The target was an FMN-binding protein from Bacteroidota.

Target sequence: MPKTLKKRIDKTLKGHFDTELVQMEPIIIPEDLSNKLPESFLTERLFRLINDDNELGYAYVGKAPSLSEYFDFMVIFNRDLMVVHSKVLIYREDYGGEIGSKRWLRQFEGASPGQAFIINHDIMAISGATISVNAMTLAINELLDCFKTLSENNVL

Starting minibinder sequence: SEYVELAKKLLEIQKKEKEELKKNGINSEEYKKLFEEGLETYEKAIANSTIPVLEEKLYGEYDLLEDAKDDDDEEKIEKAEKIIRVLERVIASQ

Structure prediction before any mutation:
Amino acid sequence: MPKTLKKRIDKTLKGHFDTELVQMEPIIIPEDLSNKLPESFLTERLFRLINDDNELGYAYVGKAPSLSEYFDFMVIFNRDLMVVHSKVLIYREDYGGEIGSKRWLRQFEGASPGQAFIINHDIMAISGATISVNAMTLAINELLDCFKTLSENNVL
Amino acid sequence: SEYVELAKKLLEIQKKEKEELKKNGINSEEYKKLFEEGLETYEKAIANSTIPVLEEKLYGEYDLLEDAKDDDDEEKIEKAEKIIRVLERVIASQ
């Protein structure tokens, strides 16, 4: 894991849980589910969050395209598999950084497995926004669909 | 539309800017000129944006500025501050 990415993950966990003692344990996807999930879930992107042997929930660390680069993002789920936080960890464009706005990202909080967001219906579009807003919304929708599959198969 | 043409122009400038950075480094005068051209293009592209849209862009830039300061990344700090000034100028002109 790149040093900058780890730093941003740790800061995000500390800020949300108000402690530095959150451990991330990789979740291994059973081979019999690999055909039901996007390839992105086959590469250690999903973690169980643990504090002093207490399970806090889950984290997903993903990538999504921007105009000419990609950005890294993190989504935190509670034990009930509800989104409680999201953060753009690394943004690599000069423009379009509004997807990192805490106010805009809050729109995803409360989402549950299988839910899908529709831009301009469920999620405020940001004028001029673009590839990144679409990419983030699609990434969240795919993630929520994957959590539904994982939940139904008792992985989560 | 005019927004779409300006967005395409901005993308082209950003591609040239990244190529220049790789070839000649952060102190290149052409790199700095490309960023300034990008700012001018960006300002035109957002000129007719509504206040709520401009505010979301501004909040996003403040969050990026915080990250840049945490990294002591002087170039990203400078870029974010310049973009913030453009956003504030457009907001004030509404």
């Amino acid at each position: 894991m790149p040093k900058t990415l780890k730093k941003r993950i740790d800061k995000t966990l500390k800020g949300h849980f108000d402690t530095e003692l959150v451990q991330m344990e990789p979740i291994i996807i059973p081979e019999d589910l690999s055909n039901k999930l996007p390839e992105s879930f086959l590469t250690e992107r999903l973690f169980r969050l643990i504090n002093d042997d207490n399970e806090l929930g889950y984290a997903y660390v993903g990538k999504a395209p921007s105009l000419s680069e990609y950005f890294d993002f993190m989504v935190i789920f509670n034990r009930d598999l509800m989104v409680v936080h999201s953060k753009v960890l690394i943004y690599r464009e000069d423009y379009g950084g509004e997807i990192g706005s805490k106010r805009w990202l809050r729109q995803f909080e409360g989402a549950s497995p299988g839910q899908a967001f529709i831009i301009n219906h469920d999620i405020m579009a940001i004028s001029g926004a673009t590839i990144s807003v679409n990419a983030m919304t699609l990434a969240i929708n795919e993630l929520l669909d994957c959590f539904k599959t994982l939940s139904e198969n008792n992985v989560l | 539309s005019e927004y779409v043409e300006l967005a395409k122009k901005l993308l082209e400038i950003q591609k040239k800017e990244k190529e220049e950075l790789k070839k000649n480094g952060i102190n290149s005068e052409e790199y700095k000129k490309l960023f300034e051209e990008g700012l001018e293009t960006y300002e035109k592209a957002i000129a007719n944006s509504t206040i709520p849209v401009l505010e979301e862009k501004l909040y996003g830039e403040y969050d990026l500025l915080e990250d840049a300061k945490d990294d002591d990344d002087e170039e990203k700090i400078e870029k974010a501050e310049k973009i913030i000034r453009v956003l504030e100028r457009v907001i004030a002109s509404q």

All structures and effects described here were predicted by computation, and none was measured experimentally.

The first mutant, Asp63His + Asp70Leu, left predicted binding essentially unchanged. In the binder's third helix, Asp63 had formed a salt bridge and a hydrogen bond with target Lys102, whereas histidine only grazed target Lys87 and Val88. Leu70 lost the salt bridge to target Lys11 but kept the backbone hydrogen bond to target Lys7. Neither charge appeared essential, and the starting design was retained.

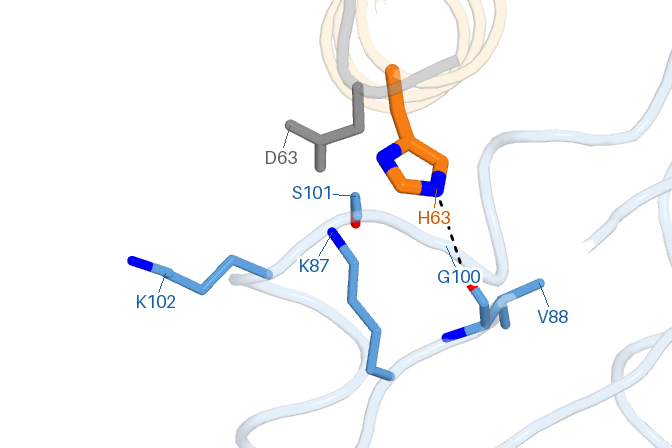
Asp63His, with the old side chain in gray, the new one in orange, and target residues including Lys87, Val88 and Lys102 in blue. Dashes in these pictures mark polar contacts in a single prediction; the text follows the consensus of the predictions, so the two can differ.

Val53Ile + Lys79Leu was a poorer predicted binder and was discarded. Isoleucine rested against target Ser127 as valine had. Leu79, in the fourth helix, still touched target Asp94 but could not pair with its charge. Losing that salt bridge was the likelier cause, although the replacements were not tested separately.

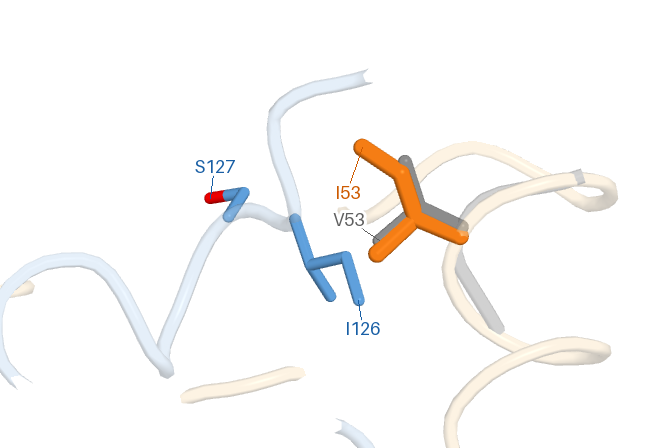
Val53Ile beside target Ile126 and Ser127.

Tyr42Arg + Asp67Pro was predicted to be severely damaging. The mutant could not be placed reliably on the target. Tyr42, in the second helix, had lain against target Tyr95, and Asp67 had formed salt bridges with target Arg8 and Lys87. Loss of these contacts, or distortion of the third helix by proline, could have been responsible.

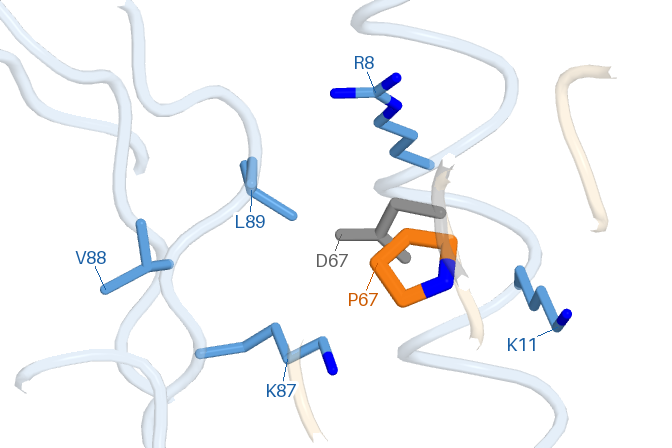
Asp67Pro with target Arg8, Lys11 and Lys87.

With Tyr42Met + Asp63Gly, predicted binding was reduced. Methionine still reached target Tyr95, while glycine gave up the interactions with target Lys102. Those had also been lost in the tolerated His63 mutant, so the cost more plausibly came from removing the aromatic ring at position 42 or placing flexible glycine in a helix.

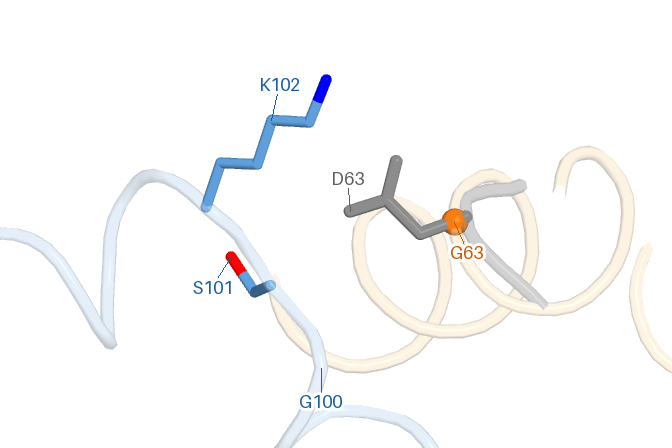
Asp63Gly near target Gly100, Ser101 and Lys102.

Glu55Ile + Tyr59Phe was predicted to be tolerated, but was not adopted. Binder position 55 only brushed target Arg103 with either side chain. Phe59 kept its ring against that arginine without tyrosine's hydrogen bond, suggesting that the hydroxyl contributed little.

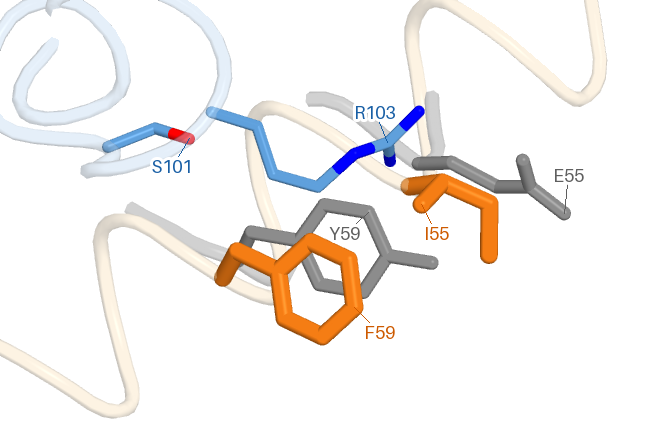
Glu55Ile + Tyr59Phe with target Ser101 and Arg103.

Lys18Tyr + Phe35Gln reduced predicted binding. From the first helix, Lys18 had made a hydrogen bond to target Ser68 and a salt bridge to target Glu69; tyrosine instead hydrogen-bonded to target Asp94. Gln35 lost marginal contact with target Asp94 and Tyr95. The new hydrogen bond may not have made up for the lost charge pair, or polar glutamine may have weakened the binder's own packing.

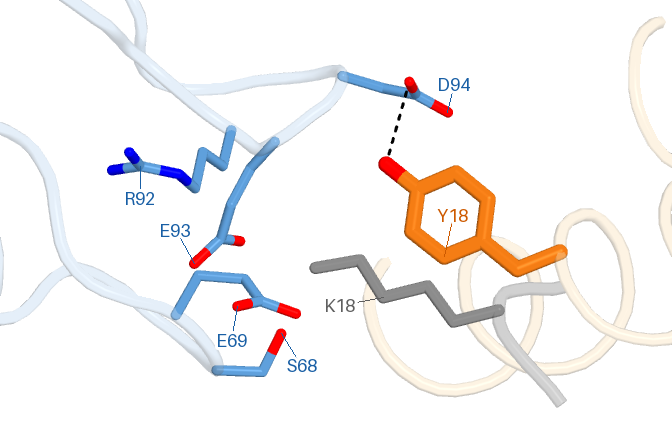
Lys18Tyr among target Ser68, Glu69 and Asp94.

For Leu11Ile + Glu66Met, predicted binding was about the same, and the starting sequence remained the best design so far. Isoleucine preserved the hydrophobic contact with target Leu67. Methionine gave up the salt bridge from binder position 66 to target Lys11, again suggesting that pairing with this lysine mattered little.

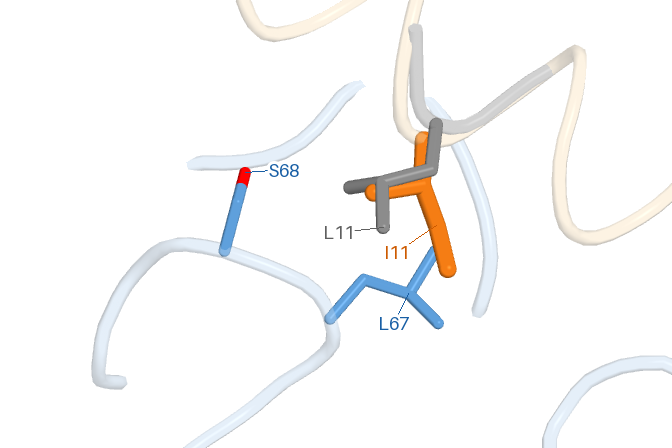
Leu11Ile next to target Leu67 and Ser68.

Leu39Tyr + Tyr42Leu was a far poorer predicted binder, for which no dependable bound arrangement emerged. Both original residues had engaged target Tyr95, Leu39 through its backbone and Tyr42 through packing. Moving the aromatic bulk along the second helix may have spoiled the fit around that target ring.

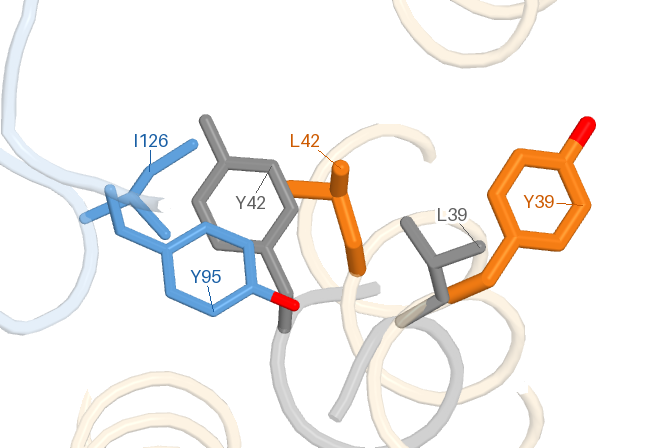
Leu39Tyr + Tyr42Leu with target Tyr95 and Ile126.

Ala45Leu + Asp63Phe improved predicted binding and became the best design so far. Phe63 abandoned target Lys102 and settled against target Val88, Gly97 and Gly100, while binder Leu64 also gained contact with Gly97. Glycines leave the backbone accessible to a flat ring, and covering this surface probably outweighed the lost polar contacts, including those to target Ser101 and Lys11. Position 45 made no persistent target contact before or after, although leucine could have helped within the binder.

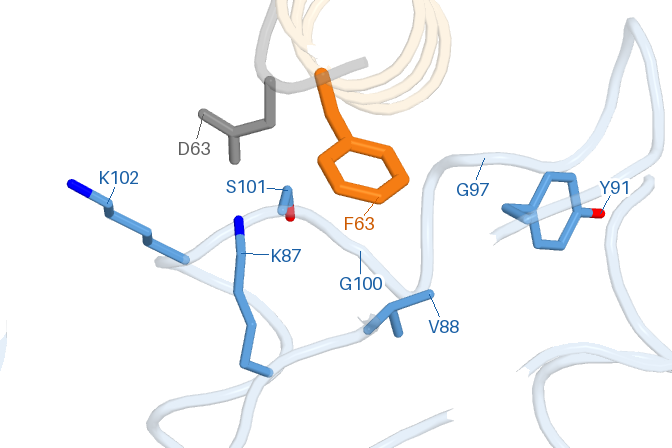
Asp63Phe with target Val88, Gly97, Gly100 and Lys102.

On this background, Tyr42Leu + Glu56Phe greatly reduced predicted binding. Leu42 no longer reached target Tyr95. Phe56 exchanged the salt bridge to target Arg103 for contacts with target Glu98, Trp104 and Ile123. The binder also shifted, and its Val53 and Lys57 lost their interactions with target Ser127. The result fitted a need for Tyr42, without isolating it.

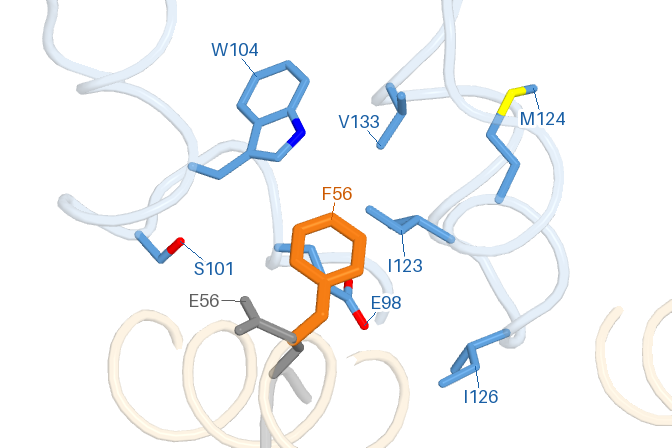
Glu56Phe among target Glu98, Trp104, Ile123 and Met124.

Ile46Thr + Asp67Gln was predicted to be advantageous and was carried forward in the best design so far. Gln67 replaced the salt bridge to target Arg8 with side-chain and backbone hydrogen bonds, and also bonded to the backbone of target Tyr91. Glutamine is longer than aspartate and can both donate and accept hydrogen bonds, which probably suited this site. Binder Phe63 additionally reached target Tyr91, and binder Lys76 paired with target Asp94. Position 46 stayed out of the interface, but an indirect contribution could not be excluded.

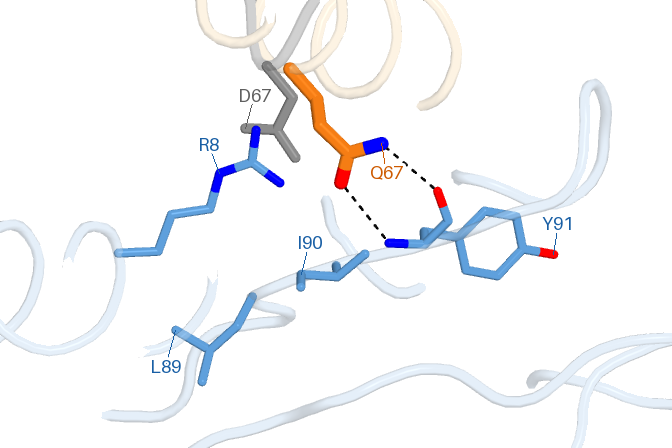
Asp67Gln with target Arg8, Leu89, Ile90 and Tyr91.

Adding Glu17Ile + Gly38Glu gave a much poorer predicted binder. Locally, both replacements looked reasonable: Ile17 removed a negative charge near target Asp94, and Glu38 hydrogen-bonded to target Tyr95, which glycine had scarcely touched. However, binder Leu11, Gln67 and Ile83 lost interactions with target Leu67, Arg8 and Asp94, respectively. A large, charged side chain in place of glycine may have crowded Tyr95 and disturbed the wider fit.

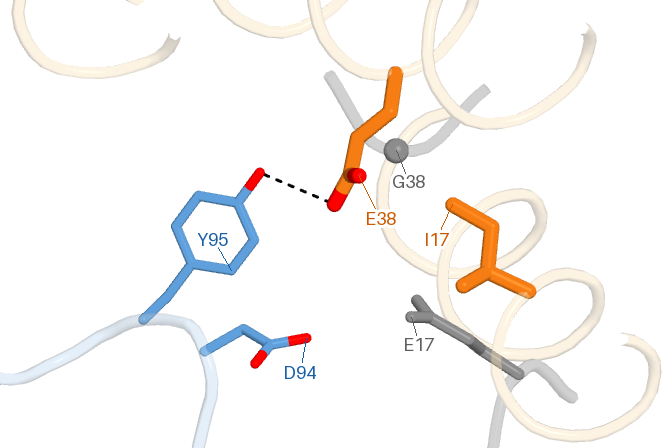
Glu17Ile + Gly38Glu beside target Asp94 and Tyr95.

Predicted binding of Lys57Gln + Tyr59Pro was sharply reduced. Gln57 lost both the salt bridge to target Glu98 and the hydrogen bond to the backbone of target Ser127. Pro59 removed the ring lying against target Arg103 and, lacking a backbone amide hydrogen, probably strained the third helix. Either replacement could have dominated.

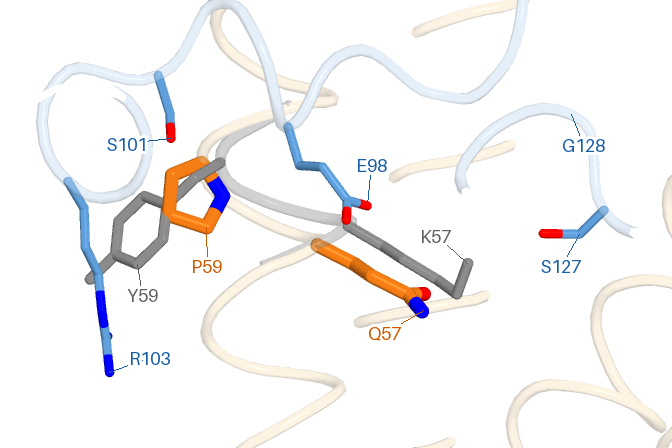
Lys57Gln + Tyr59Pro with target Glu98, Arg103 and Ser127.

Glu56Phe + Phe63Trp made no appreciable difference to predicted binding and was not kept. Tryptophan covered the same target residues as Phe63. Phe56 left target Arg103 and Met124 for Glu98 and Trp104, while binder Lys57 and Tyr59 lost some contacts. Tolerance of Phe56 here pointed to Tyr42Leu as the main liability in their earlier pairing, although the backgrounds differed.

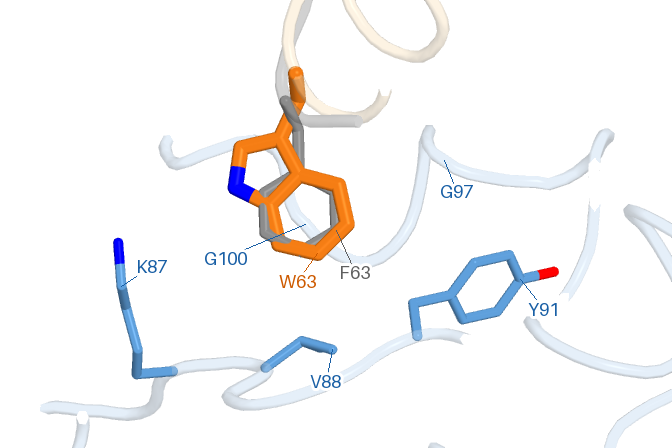
Phe63Trp with target Val88, Tyr91, Gly97 and Gly100.

The Tyr42Trp + Asp71Arg replacements were predicted to be highly damaging, and the modelled complex was too uncertain to assign new contacts. Tryptophan may have been too bulky for the space beside target Tyr95. Arginine put a positive charge where Asp71 had paired with target Arg8, so repulsion was also plausible.

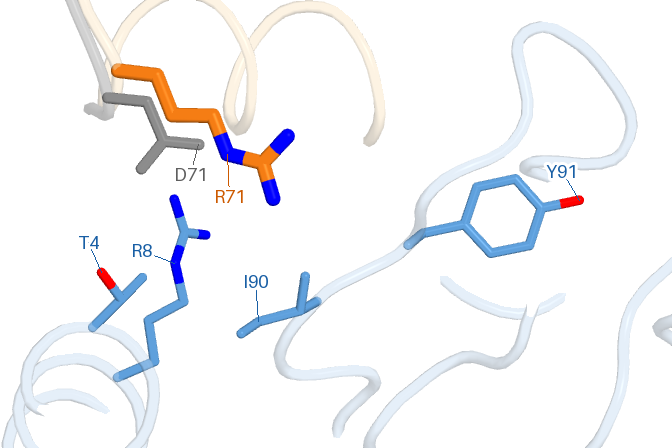
Asp71Arg near target Thr4, Arg8, Ile90 and Tyr91.

The best design overall carried Ala45Leu + Ile46Thr + Asp63Phe + Asp67Gln. It was a far better predicted binder than the starting design, and its interface was modelled with confidence.

Final sequence: SEYVELAKKLLEIQKKEKEELKKNGINSEEYKKLFEEGLETYEKLTANSTIPVLEEKLYGEYFLLEQAKDDDDEEKIEKAEKIIRVLERVIASQ

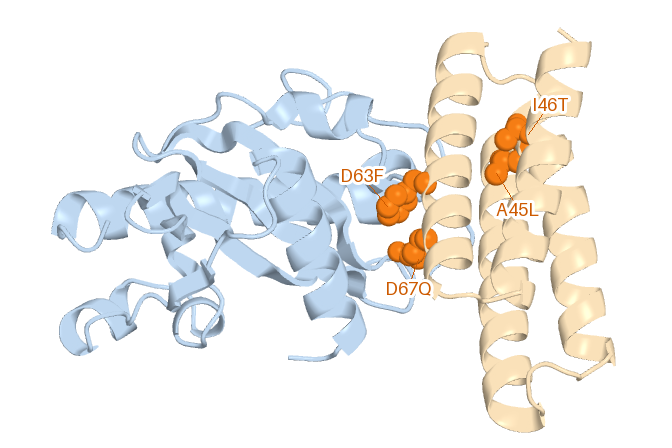
The final complex, with the target in pale blue, the binder in pale orange and the side chains that differ from the start as orange spheres.

Taken together, the predictions favored an aromatic side chain at binder position 63, phenylalanine or apparently tryptophan, over target Val88, Tyr91, Gly97 and Gly100. At position 67 they favored glutamine, linking target Arg8 to the backbone of target Tyr91. Around target Tyr95, they favored keeping binder Tyr42 and the small Gly38: every mutant that altered either was a poorer predicted binder. They also supported retaining complementary charges, with binder Lys18, Lys57 and Lys79 facing target Glu69, Glu98 and Asp94, and binder Asp71 facing target Arg8. The acidic side chains at binder positions 56, 66 and 70 appeared more dispensable. Because replacements always came in pairs, these individual preferences remained inferences. The changes that the predictions argued against were proline within the third helix, removal of those lysines, a positive charge beside target Arg8, and altered bulk around target Tyr95.